# Swaps in a nanobody designed against an allophanate hydrolase C-terminal domain-containing protein

The target was an allophanate hydrolase C-terminal domain-containing protein from Actinomycetes, or possibly one domain of it.

Target sequence: MSDDVVLMFVNGQAMRGGSLNDALAGARYLGAVRTAPRYRFFSFGDVFPGLARVAEGGWPVPGEIYEVSYTDLRENLLPREPAELELSVIELEDGRGSLSMVCRRPPVPGDPVREITAPGGWREHRSATADHL

Starting nanobody (VHH), numbered sequentially along the chain: QVKLEESGGGLVQAGGSLRLSCAASGRYFRYRDMGWFRQTPGKERELVAAIKGYGGSTHYADSVKGRFTISRDNAKSTVYLQMNSLKPEDTAVYYCAAEGAGGKLGYWGPGTQVTVSS

Predicted starting complex, target first:
């Protein structure tokens, strides 16, 4: 049904200014938010990031929330998301639950991914002002 | 680490066509923004065409719109530039570029010469 919407948290290339944001063209932007401090954040080749839920050492990772129709989620967003991520339910800093993409497999030491520690999250990690393609 | 290698450059008469290819190595090609730049002696590199990752859109410099087409083949990790209706002013070294760390263009090929004779 075109009127059914869900809350979707994005914190990588689906955010405004990212290469995947056009998949959310039909969604309503609700604002910037942060996760609950239960997640760590990882860069995959500096091309896209992923959240991982942790028992300790988590922090409130910045992102954006949207109201996304079930149709747009199924047809426009999820098919374009990286295979390394999976759809899950996360906790937001204000106690709400939200859909989000998370790491399909939690990174372990030695994996070829790097932890993102920038307090501004993916946007700060990509804060360079160089021309984006 | 991404390595880029261009091919398909050469000498062509004005009005002719060339197709450039850029083979990319490394992970996550389908999600990387890719582009073609060109440089003539005494000038800075200029963007010619870009194609976003994630099956995203294309963008073209005004000077090439309608004549050049960028495309990608994610299965082959290759980006193409189809150049039609070539003009002497298109003469340049053409560089393939890929998105890298921090959102900057971090990876560049060695370039391929395109020379358009009048």

All structures and outcomes described here were predicted by a computational model, and none was tested experimentally.

## R32->F, A50->I and Y54->L

Swapping R32->F, A50->I and Y54->L in the starting binder made predicted affinity fall sharply. Binder Y54, in CDR2, had rested against target Q13, S19, L20 and P82, with a backbone hydrogen bond to R80. Binder R32, in CDR1, had met target V47, while binder A50 had no lasting contact. The mutant could not be placed reliably, and although losing the aromatic ring may have mattered, no single swap could be blamed. The starting design remained the reference, the best design so far.

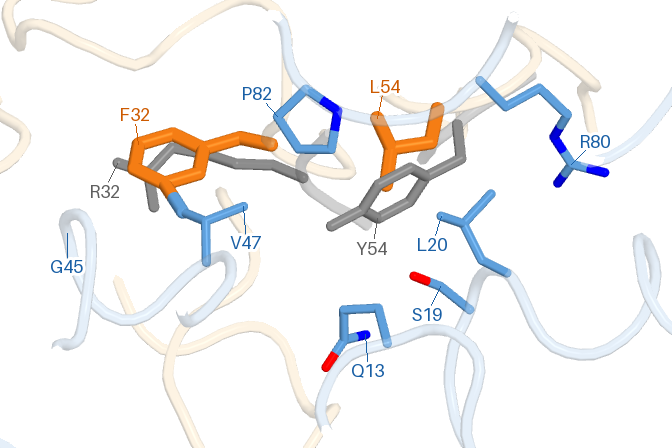
Binder swaps Y54->L and R32->F, with old side chains in gray, new ones in orange, and target residues including L20, V47 and P82 in blue. Each close-up shows one of several predicted models, with close polar atoms joined by dashes; the text follows the consensus of the predictions, so the two can differ.

## G103->A, K104->R and L105->M

The CDR3 swaps G103->A, K104->R and L105->M were together computed to be favorable. Their own contacts explained little: position 103 still only grazed target R126, position 105 had no stable partner, and R104 brushed target A130 and D131 where lysine had pressed against A130. Nearby, however, binder A101 gained contact with target R126, suggesting that the loop had settled differently. This mutant became the reference, with all three swaps carried forward.

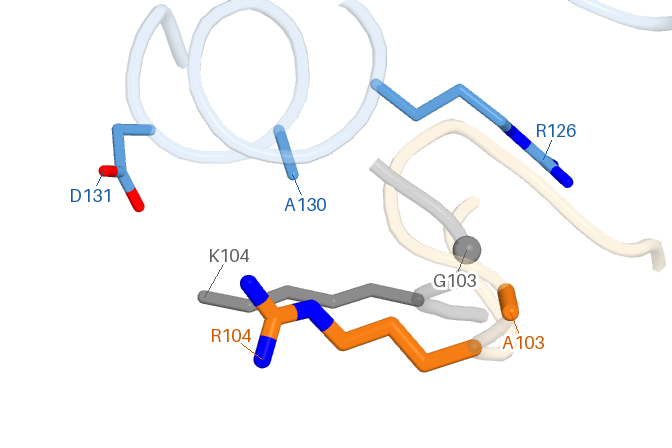
Binder swaps K104->R and G103->A with target R126, A130 and D131, the old binder superposed on the new pose.

## Y54->F

With Y54->F alone, predicted affinity rose. Phenylalanine preserved the contacts with target Q13, S19, L20 and P82 and the backbone hydrogen bond to R80, so no new interaction accounted for the gain. The tyrosine hydroxyl had no evident hydrogen-bond partner, and removing it may have made the ring easier to bury beside nonpolar L20 and P82 of the target. F54 was kept in the new reference.

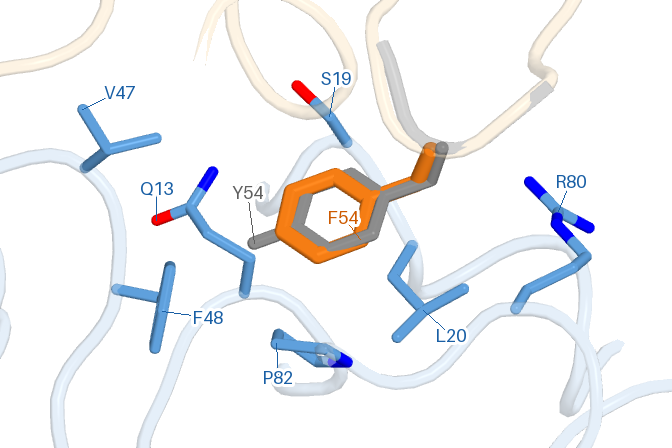
Binder swap Y54->F with target Q13, S19, L20, R80 and P82.

## Y28->K

The Y28->K mutant was much less likely to bind, by the model. In CDR1, the tyrosine had lain across target F44, G45, V47, F48 and E84, whereas lysine yielded no dependable binding geometry. A flexible, charged chain probably covered this largely hydrophobic patch poorly, even with an acidic residue at hand. The reference kept Y28.

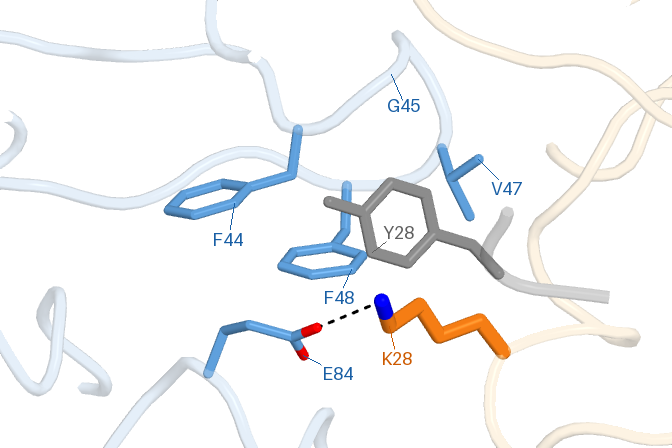
Binder swap Y28->K with target F44, G45, V47, F48 and E84.

## E99->M

Predicted binding was essentially unchanged by E99->M. This CDR3 swap exchanged a salt bridge to target R126 for a glancing contact with the same residue. The bridge therefore seemed to add little net benefit, perhaps because pairing charges also costs them some of their hydration. The swap was not adopted.

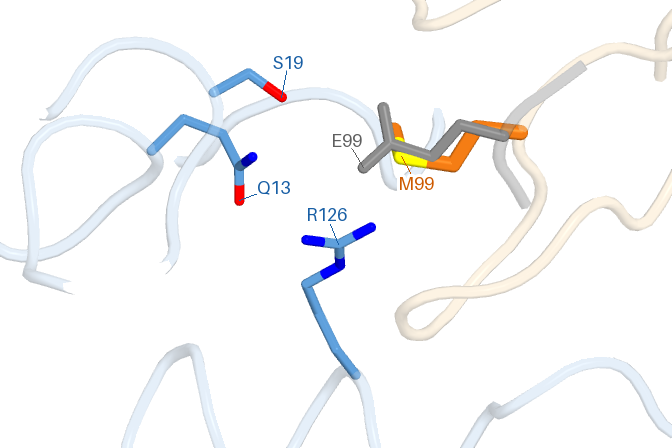
Binder swap E99->M with target Q13, S19 and R126.

## G53->A, F54->A and G100->N

Combining G53->A, F54->A and G100->N greatly decreased predicted affinity. Previously, binder G53 had skimmed target S19, binder F54 had covered the target surface around L20 and P82, and the backbone of binder G100 had hydrogen-bonded to target R126. No convincing complex emerged afterwards. Removal of the ring was a plausible cause, but replacing the glycines could also have strained the loops. The reference stood.

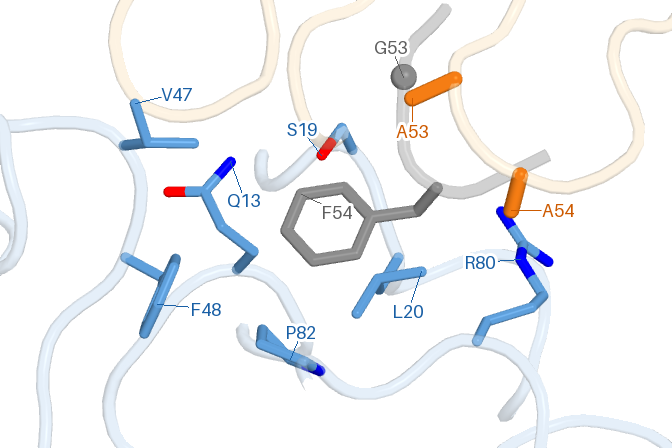
Binder swaps F54->A and G53->A with target Q13, S19, L20 and P82.

## Y31->I, A101->L and G106->D

Predicted binding was far weaker with Y31->I, A101->L and G106->D. Binder Y31 had leaned on target F48 and P82 and hydrogen-bonded to the A83 backbone. Binder A101 had fitted against the target's helical residues R126, T129 and A130, while binder G106 had no regular partner. The mutant's placement was too uncertain to interpret, though isoleucine lacks both ring and hydroxyl, and leucine might have crowded the helix. None of the swaps was retained.

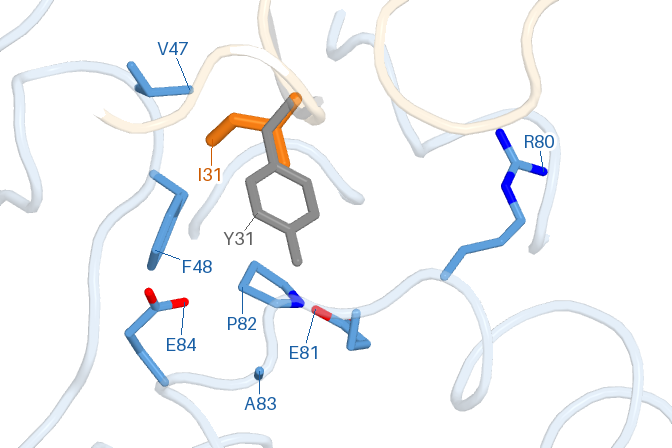
Binder swap Y31->I with target F48, P82 and A83, the mutant superposed on the earlier design's pose.

## Y31->F, G55->N and A101->Y

The set Y31->F, G55->N and A101->Y was computed to be highly unfavorable, and the reference was unchanged. Phenylalanine kept a ring at position 31 but offered no hydroxyl to the backbone of target A83. Asparagine replaced a glycine that had lightly met target R80, and tyrosine added bulk where alanine had adjoined the target helix. Without a trustworthy structure or single swaps, these possible causes could not be separated.

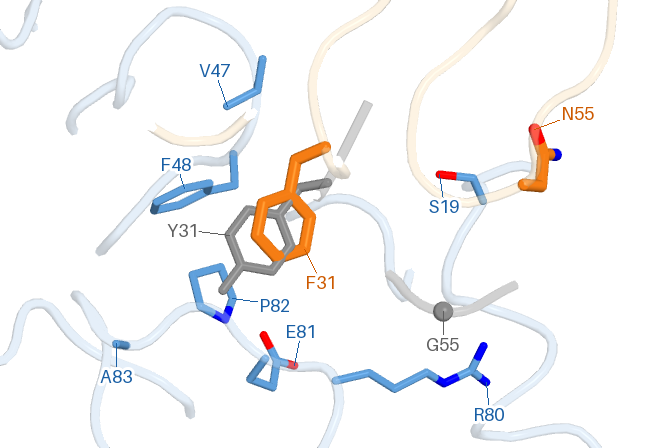
Binder swaps Y31->F and G55->N with target F48, R80, P82 and A83.

## F54->W, A101->Y and G106->L

After F54->W, A101->Y and G106->L, predicted affinity fell steeply. Binder W54 kept the backbone hydrogen bond to target R80 but lost the contacts with Q13, S19, L20 and P82. Binder Y101 met target Q13 instead of the helix, and binder G100 lost its hydrogen bond to target R126. New contacts from binder L106 to target A130 and from binder Y31 to target V47 did not compensate. The larger rings may have been unable to fit the original sites, and the mutant was set aside.

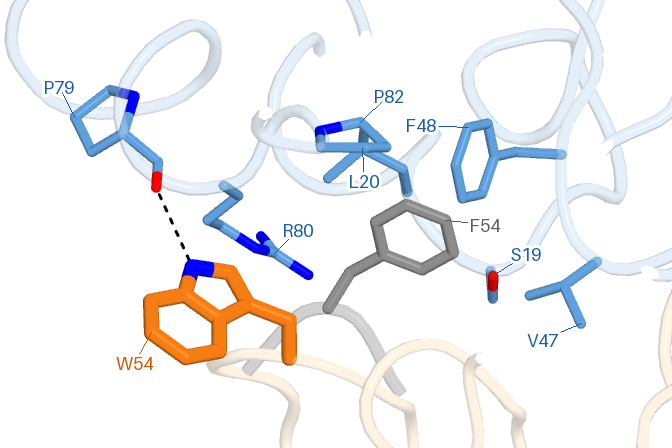
Binder swap F54->W with target S19, L20, R80 and P82.

## R32->H

The single swap R32->H weakened predicted binding. Histidine lay against target V47, as arginine had, so the contacts left the difference unexplained. Arginine's length or positive charge may have suited this region, which includes the acidic target residue D46. R32 stayed in the reference.

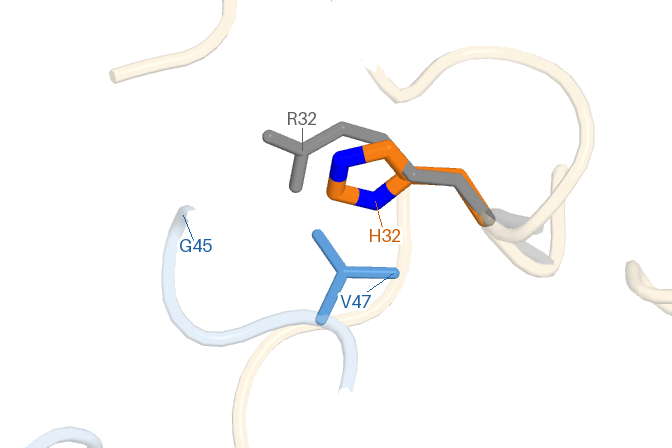
Binder swap R32->H with target G45 and V47.

## Y28->D

A large decrease in predicted affinity followed Y28->D. Without the ring that had spanned target F44, G45, V47, F48 and E84, the model found no well-defined complex. Aspartate is short and might have been repelled by target E84, but the similar outcome with lysine pointed to lost nonpolar coverage as the shared cause. The swap was discarded.

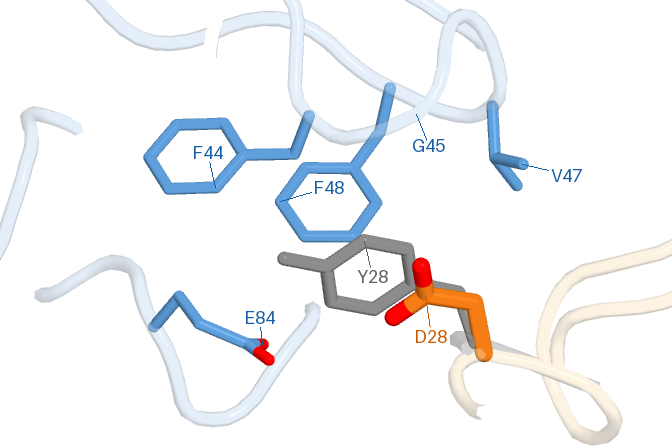
Binder swap Y28->D with target F44, G45, V47, F48 and E84.

## R27->F, Y28->R and D33->E

The CDR1 swaps R27->F, Y28->R and D33->E left the nanobody far less likely to bind, by the model. In the reference, binder R27 had contacted target P112 and binder D33 had hydrogen-bonded to target S19, but the mutant's contacts could not be established. Another charged replacement for Y28 fitted the earlier pattern, although the accompanying swaps may also have contributed. The reference was retained.

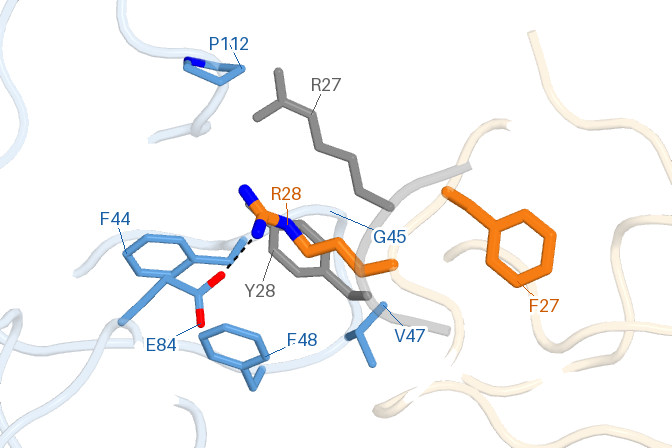
Binder swaps Y28->R and R27->F with target F44, V47, F48, E84 and P112.

## R27->L, G55->K and G106->N

With R27->L, G55->K and G106->N, predicted binding became much weaker. Binder R27 had rested on target P112, binder G55 had just reached target R80, and binder G106 had made no persistent contact. The mutant had no reliable orientation on the target. Lysine might have been repelled by target R80, or the loops might have needed glycine's flexibility, but neither explanation was isolated. These swaps were dropped.

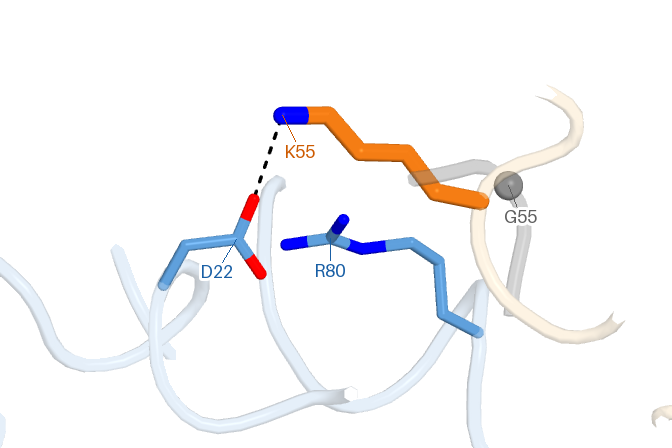
Binder swap G55->K with target D22 and R80.

## Y31->V, F54->Y and G102->W

Together, Y31->V, F54->Y and G102->W were computed to be strongly unfavorable, so the reference stood. Valine removed the ring that had met target F48 and P82, and tryptophan replaced a glycine whose backbone had hydrogen-bonded to that of target R126. No credible arrangement of the complex resulted. Because earlier designs had accommodated Y54, the other two swaps were the likelier sources of so large a loss.

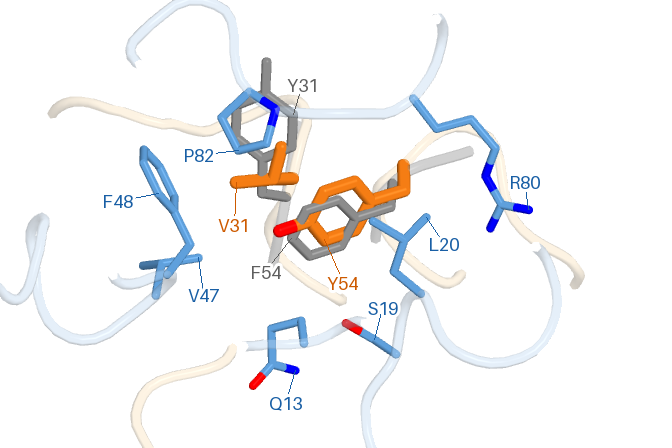
Binder swaps F54->Y and Y31->V with target S19, L20, F48 and P82.

## F54->T

Predicted affinity decreased greatly with F54->T, and the swap was rejected. Threonine kept the backbone hydrogen bond to target R80 and added a further hydrogen bond and close contact with it. However, it no longer reached target Q13, S19, L20 or P82, and binder D33 lost its hydrogen bond to target S19. The added polar interaction apparently could not replace the ring's broad coverage.

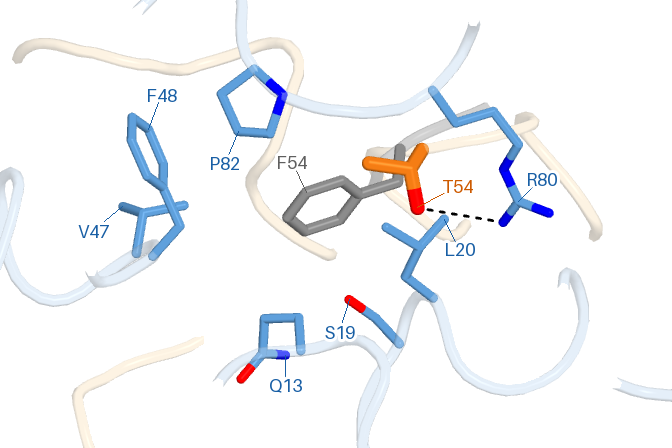
Binder swap F54->T with target Q13, S19, L20, R80 and P82.

## The resulting design and what the predictions favored

The best design carried Y54->F, G103->A, K104->R and L105->M. Its predicted binding was far stronger than that of the starting nanobody, although its interface was modelled with only moderate confidence.

Final sequence: QVKLEESGGGLVQAGGSLRLSCAASGRYFRYRDMGWFRQTPGKERELVAAIKGFGGSTHYADSVKGRFTISRDNAKSTVYLQMNSLKPEDTAVYYCAAEGAGARMGYWGPGTQVTVSS

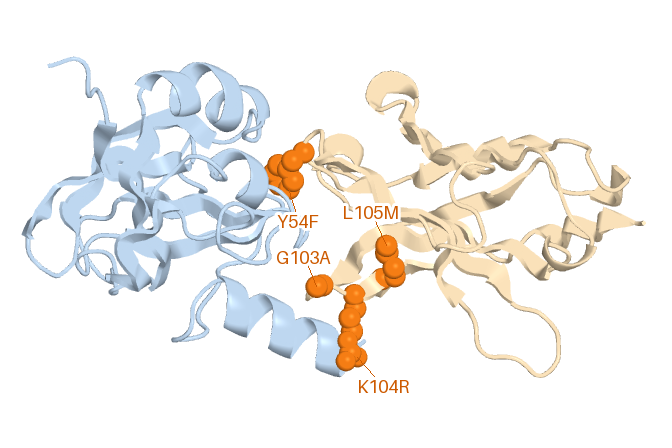
The whole final complex, with the target in pale blue, the binder in pale orange and side chains that differ from the start as orange spheres.

The predictions favored aromatic binder residues over the target's nonpolar patches. Single swaps supported tyrosine at 28, against target F44, V47 and F48, and phenylalanine at 54, against target Q13, S19, L20 and P82. They also favored arginine over histidine at 32. Binder Y31 appeared to suit target F48, P82 and A83, but it was changed only alongside other positions, as were binder R27 and D33.

Against the target helix bearing R126, the predictions favored a CDR3 with A103, R104 and M105 as a group. Small binder residues G100, A101 and G102 supplied backbone hydrogen bonds and a close fit there, whereas the salt bridge from binder E99 seemed dispensable. The clearest things to avoid were a charge at binder position 28 and a small polar side chain at 54. Combined swaps also argued, less firmly, against aliphatic residues or tryptophan at 54 and added bulk at 100 to 102.